# Redesigning a nanobody against an archaeal PIN domain

The target is a PIN domain-containing protein from Archaea. Its binding site combines a largely hydrophobic helical patch with neighbouring loops and strands rich in acidic residues. The binder is a 113-residue nanobody. Every structure and outcome here comes from computation, with no affinity measured.

Target sequence: MPAVDTEALFAFNPKDSKHEQVIELLKRQSDVIAPDTALLEFQIVVRNRRRKATEVRKAMLALREALARYEVKEASTLTSSVLVHQCELEEEYELSYFDSLVAASALALDQKIISDDEAFDRIPDLERVPLSKS

Starting nanobody: DVQLVESGGGLVQPGGSLRLSCAASESLSKYFAMAWYRQGPGEQRELVAVIIIDGTANYADSVKGRFTISRDNAKNMVYLLMSNLRPEDTAVYYCNRGWRGPWGQGTQVTVSS

Co-folded model of the target and the binder:
Amino acid sequence: MPAVDTEALFAFNPKDSKHEQVIELLKRQSDVIAPDTALLEFQIVVRNRRRKATEVRKAMLALREALARYEVKEASTLTSSVLVHQCELEEEYELSYFDSLVAASALALDQKIISDDEAFDRIPDLERVPLSKS
Amino acid sequence: DVQLVESGGGLVQPGGSLRLSCAASESLSKYFAMAWYRQGPGEQRELVAVIIIDGTANYADSVKGRFTISRDNAKNMVYLLMSNLRPEDTAVYYCNRGWRGPWGQGTQVTVSS
């Protein structure tokens, strides 16, 4: 049940530079999960690039189709307990708000995160699975 | 770091039940998540179940509906109730707060007729 971060969600787009890597990883990883916290950050990033809700909606529809195509399930992890833990991770490991939020989701799921962001390595209880082979 | 000691493993017939216990050396209320992992012969260690401090639990698909994780923060215990055991559940079972360890000795579960 490894969780994808927001970068991995963007890689489901065929035009993304990491697309081939994420698709190859999905052939080897079973039960990959898109947590609601990563889905939220995905929309926030798209919203910052676009001014109109109709354009954001198109991006969210494309993501939903990609999740279905690759059989990536969604998980609801956004609870008050996860939010409290997000604050602790942010303070203790000097993570950004959304990195700590997605990490708290992953810790509640499989304690694994699919990401090339090495900041997640600061969390001893979390396993990072890189998109790239390195 | 917390010291974790697993117990309760043994030999059981298919369809049988076992309850694994994990004793912690310090208060579990410090830890957001506690988990059970297992490693079968010649296999990688894999997640079995996770429980967070509010009692919310998540399970590997292979054990859903058969296993139940619980935690007793007052007693510093984590449990794994295993029901309807199958030969493929044969493994060393480990309790941990996270993937990186340290790992204890584990407790052997063997499901065989």

Numbering runs sequentially along each chain, without an antibody scheme. At the start, the binder's F32 and I52 rest on the helical patch around target A108, while its CDR3 loop reaches target Q111, P124, D125 and E127. Each design is built from, and compared with, the best so far: the current lead.

## S29A

Can I order S29A without worrying about losing binding? Yes, predicted binding holds steady. Neither serine nor alanine at this CDR1 position makes lasting contact with the target, so the hydroxyl seems dispensable. The starting design remains the lead.

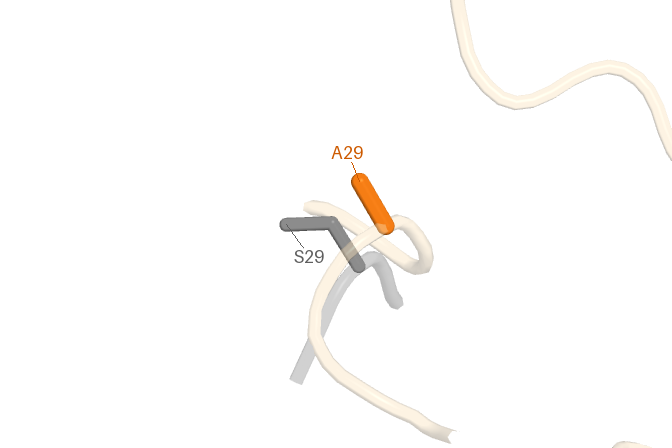
S29A, with no target residue close enough to draw; close-ups show old side chains in gray, new ones in orange and target residues in blue. In every panel, a dashed line is a polar contact in that particular model; a bond that most other predictions lack is treated as absent in the text.

## N58Y and R97F

Do N58Y and R97F reduce the binder's affinity? Yes, predicted affinity falls. In the lead, N58 in CDR2 hydrogen-bonds to the backbone of target A108, and R97 in CDR3 forms a salt bridge with target D125. Aromatic rings could disrupt either interaction, but the variant cannot be placed reliably, and the pair is dropped.

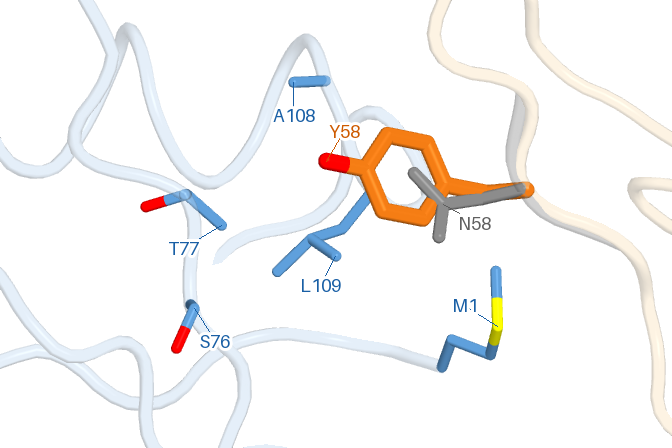
N58Y laid onto the earlier pose, near target M1, A108 and L109.

## A33L and D54Q

Would ordering A33L with D54Q give me a better binder? No, a worse one is predicted. A33 in CDR1 grazes target L107 and Q111, while D54 in CDR2 hydrogen-bonds to target S81. Both replacements are longer and might crowd the interface, though the variant's position is too uncertain to tell. Neither is kept.

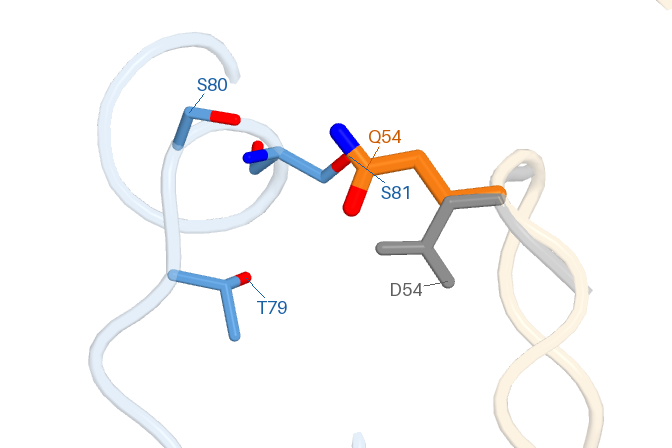
D54Q laid onto the earlier pose, beside target T79, S80 and S81.

## L28I and I52V

Suppose L28I and I52V were present. Would this become a poorer binder? No, it is predicted to be a better one. Position 28 in CDR1 has no lasting target contact either way, and valine at 52 in CDR2 leans on target A108 as isoleucine did. The contacts do not explain the gain. Both substitutions enter the lead.

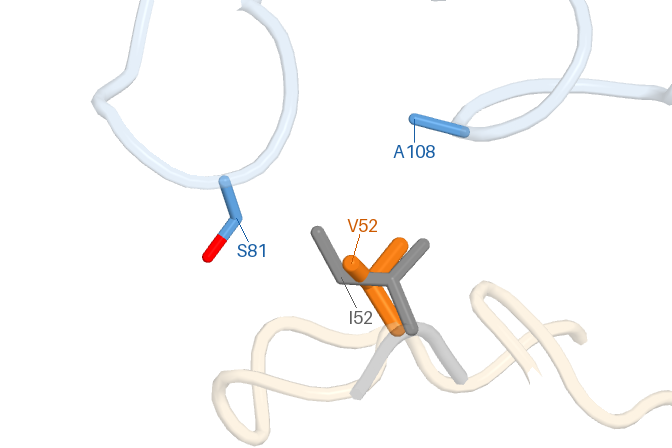
I52V beside target S81 and A108.

## V52I and G101T

Were the binder to carry V52I and G101T, how would it fare? Likely better than the current lead. The restored isoleucine still meets target A108, and position 101 in CDR3 stays off the target. Nearby, the binder's W99 gains a hydrogen bond to the backbone of target D110 and contact with Q111. Threonine may steady a loop that glycine left flexible, but its effect is not isolated. Both are carried forward.

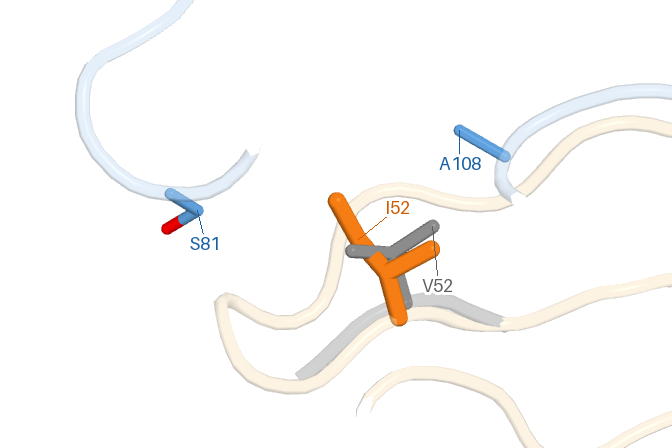
V52I beside target S81 and A108.

## I53A and R97K

Can I order I53A with R97K without risking binding? No, binding likely drops sharply. I53 in CDR2 has no persistent target contact, whereas R97 pairs with target D125. Lysine keeps the charge but shortens the reach, and alanine might loosen CDR2. With no dependable model of this complex, the cause stays open. The lead is unchanged.

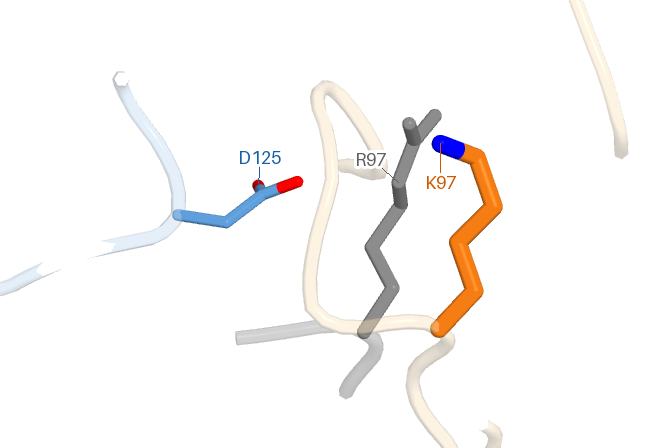
R97K beside target D125.

## W99R

Does W99R reduce affinity for the target? No, predicted affinity increases. The tryptophan in CDR3 already lies against target Q111, K112 and E127 and hydrogen-bonds to the backbones of D110 and D125. Arginine preserves all this and adds salt bridges to D110 and E127, which plausibly outweigh the nearby positive charge of K112. The binder's V50 also gains contact with target A108, and its R100 with L126 and E127. W99R joins the lead.

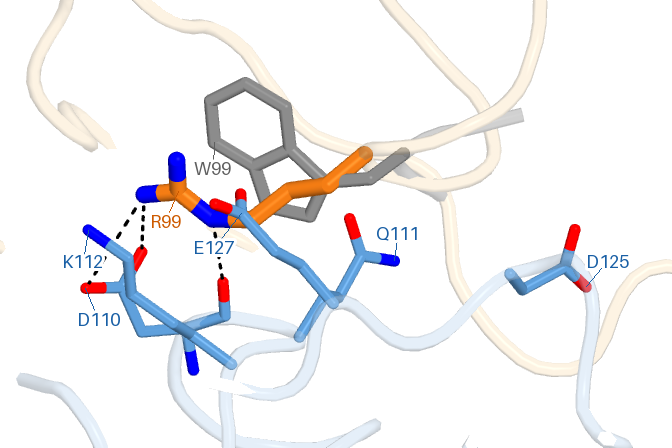
W99R among target D110, Q111, K112, D125 and E127.

## R99Y

Would ordering R99Y give me a better binder than I have now? No, the prediction is a far worse one. Tyrosine retains the backbone hydrogen bond with target D125 and contact with E127, but loses the salt bridges and the hold on D110, Q111 and K112. The binder's R100 also loses hydrogen bonds to the backbones of target I123 and L126. Both charge and reach to D110 seem to matter, and R99 stays.

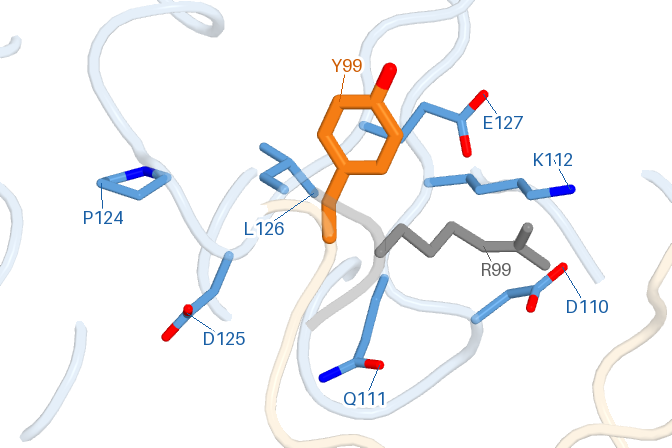
R99Y near target D110, Q111, K112, D125 and E127.

## T56S

Suppose T56S were present. Would the binder be poorer for it? No, it is expected to be about as good. Neither residue at this CDR2 position consistently touches the target, so the lost methyl group probably matters little. The lead keeps T56.

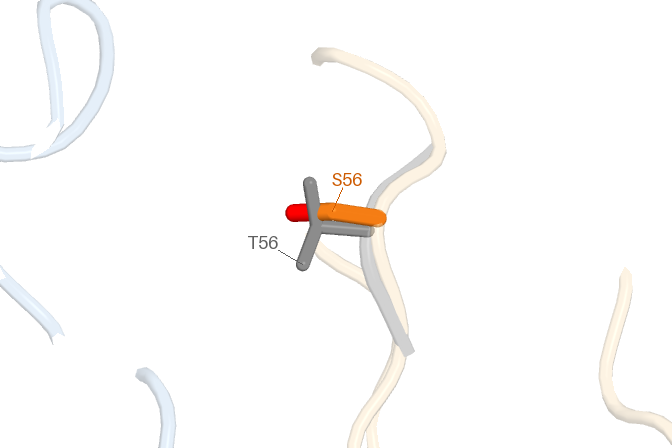
T56S, with no target residue close enough to draw.

## R97K and R99Q

How would a binder carrying R97K and R99Q fare? Likely worse than the current lead. K97 keeps both the salt bridge to target D125 and the backbone hydrogen bond to Q111. Q99 keeps arginine's hydrogen bonds and packing but, being neutral, forms no salt bridges with target D110 and E127. That loss is the likelier cause, although the substitutions are not separated. Both arginines stay.

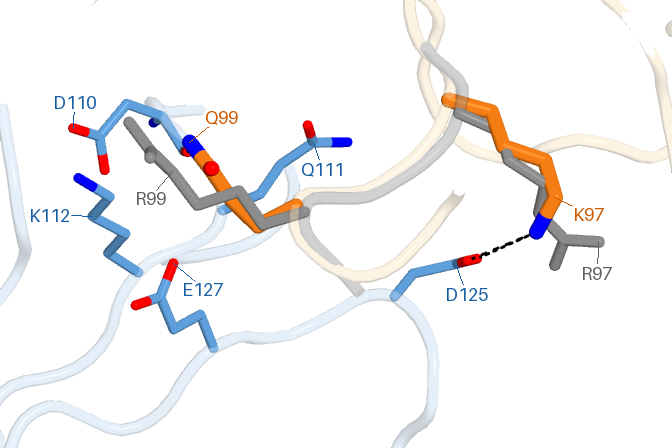
R97K and R99Q near target D110, Q111, K112, D125 and E127.

## F32L

Can I order F32L without worrying about binding? No, a large drop is predicted. F32 in CDR1 spans target V82, H85, L107 and A108, while the smaller leucine reaches only H85 and L107. The binder's N58, R97 and R100 also lose hydrogen bonds, despite a new salt bridge from R100 to target D125. The broad ring appears to seat the whole interface, and it is retained.

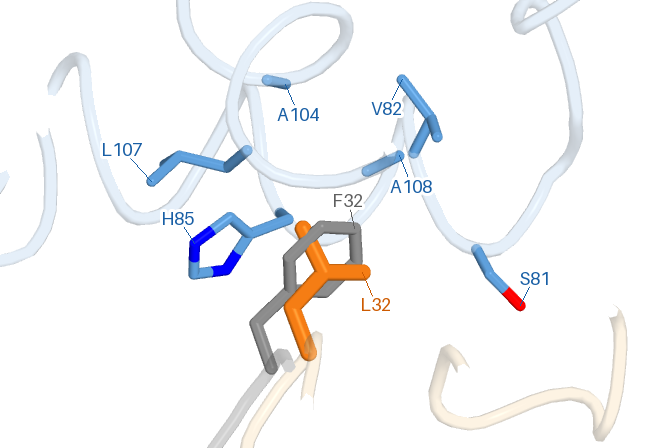
F32L against target V82, H85, L107 and A108.

## D54A and R97Y

Do D54A and R97Y reduce affinity? Yes, predicted affinity falls steeply. Alanine cannot hydrogen-bond to target S81 and only brushes it. Tyrosine keeps the backbone hydrogen bond to target Q111, which needs no particular side chain, but forfeits the D125 salt bridge. Either loss could be responsible, and both substitutions are discarded.

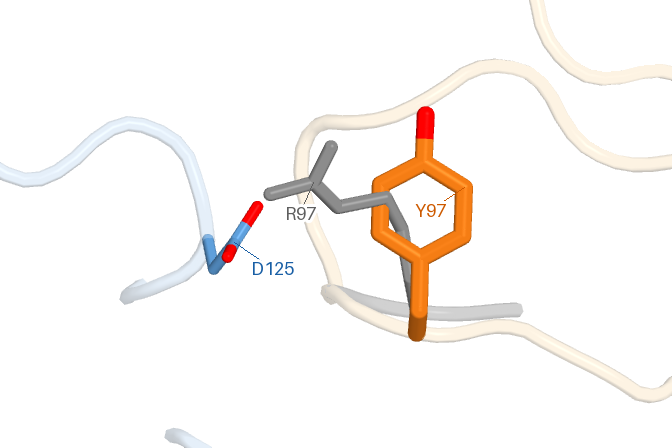
R97Y beside target D125.

## Y31F and F32Y

Would ordering Y31F with F32Y give me a better binder? No, it is predicted to be worse. Binder position 31 stays clear of the target. Y32 still touches target H85, L107 and A108 but loses V82, and the binder's R97 loses its hydrogen bond to target Q111. The added hydroxyl may fit poorly in this hydrophobic patch, though Y31F could contribute. The lead stands.

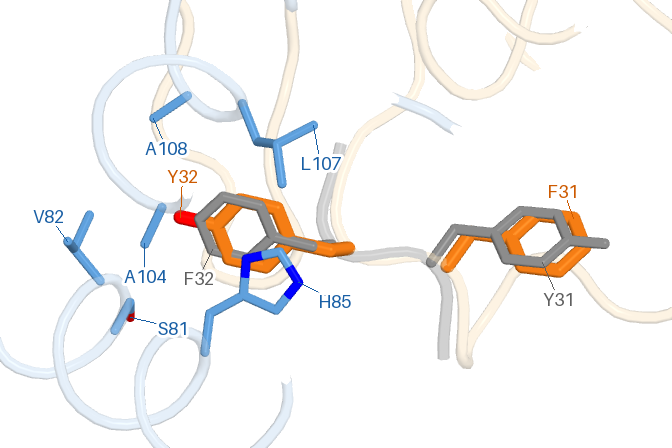
Y31F and F32Y near target V82, H85, L107 and A108.

## V50W and R100I

Suppose V50W and R100I were present. Would this be a poorer binder? Yes, a much poorer one by prediction. V50 in CDR2 sits against target A108 and L109, where tryptophan may be too bulky. R100 hydrogen-bonds to the backbones of target D121, I123 and L126, a role isoleucine's side chain cannot fill. The variant has no reliable placement to test either idea, and it is set aside.

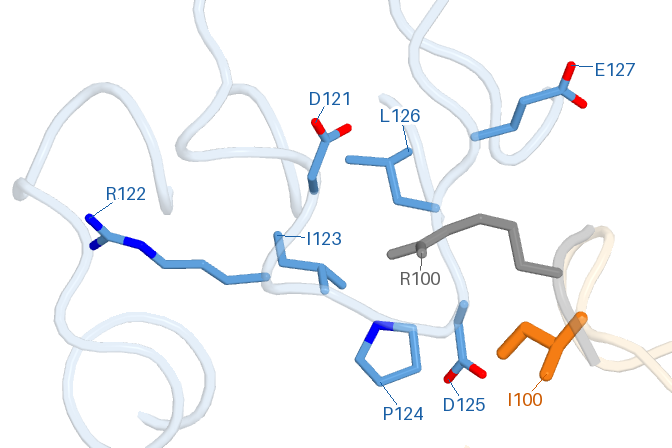
R100I laid onto the earlier pose, beside the target stretch from D121 to E127.

## Y59W and G98D

Were the binder to carry Y59W and G98D, how would it compare? Likely far worse than the current lead. Y59 in CDR2 only skims target M1, and G98 in CDR3 lightly touches target Q111 and D125. Aspartate there could repel D125 or strain the loop, but the modelled arrangement is too uncertain to assign blame. Neither is adopted.

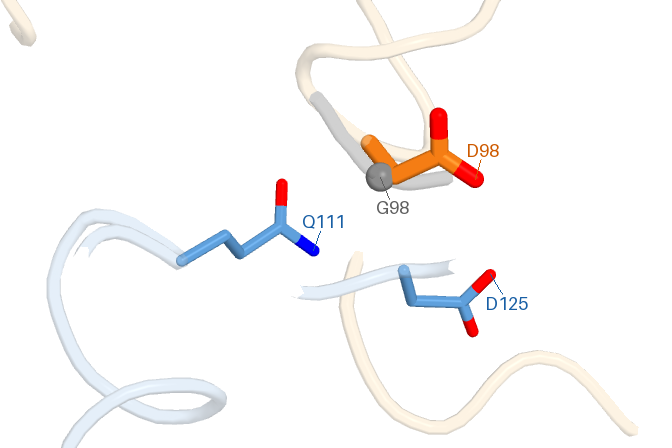
G98D near target Q111 and D125.

## Y59R

Can I order Y59R without losing binding? Yes, binding is expected to hold steady. Arginine skims target M1 just as tyrosine does, suggesting a tolerant edge position. The binder's R100 loses some packing against target L126 and E127, with no evident cost. The lead keeps Y59.

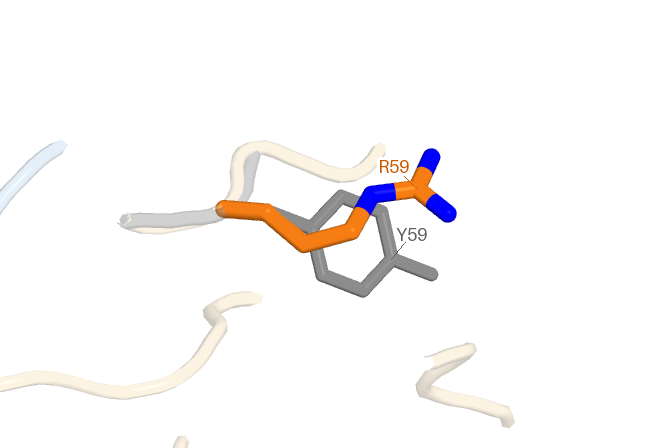
Y59R, with no target residue close enough to draw.

## What this target wants

The best design carries L28I, W99R and G101T. It is predicted to bind far better than the start, with moderate confidence in its modelled interface.

Final nanobody: DVQLVESGGGLVQPGGSLRLSCAASESISKYFAMAWYRQGPGEQRELVAVIIIDGTANYADSVKGRFTISRDNAKNMVYLLMSNLRPEDTAVYYCNRGRRTPWGQGTQVTVSS

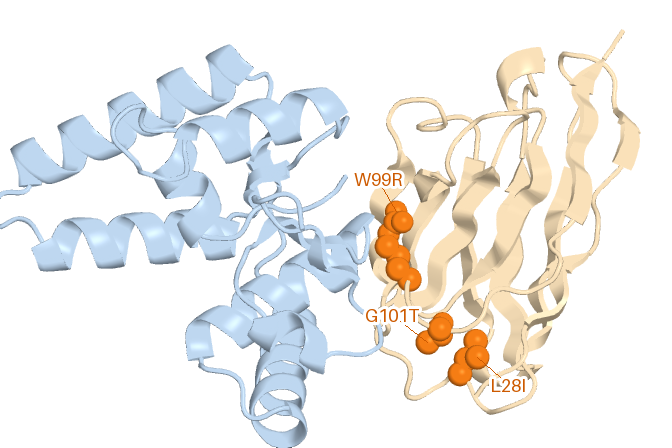
The final complex, with the target pale blue, the binder pale orange and side chains that differ from the start as orange spheres.

On the helical patch, the predictions favor phenylalanine at binder position 32, supported by compact hydrophobic residues at 50 and 52. Around it, the binder's D54 hydrogen-bonds to target S81, its N58 to A108, and its framework Y37 to D110 and Q111.

On the acidic side, they favor arginine at binder position 99, bridging target D110 and E127. They also support a positive residue at 97 facing target D125, and R100 along the target backbone, although those positions were only changed in pairs.

Binder positions 29, 56 and 59 tolerate the single substitutions tried. The predictions argue against shrinking F32 or removing the charge at 99 and, more tentatively, against a hydroxyl at 32, bulk at 50 or an acid at 98.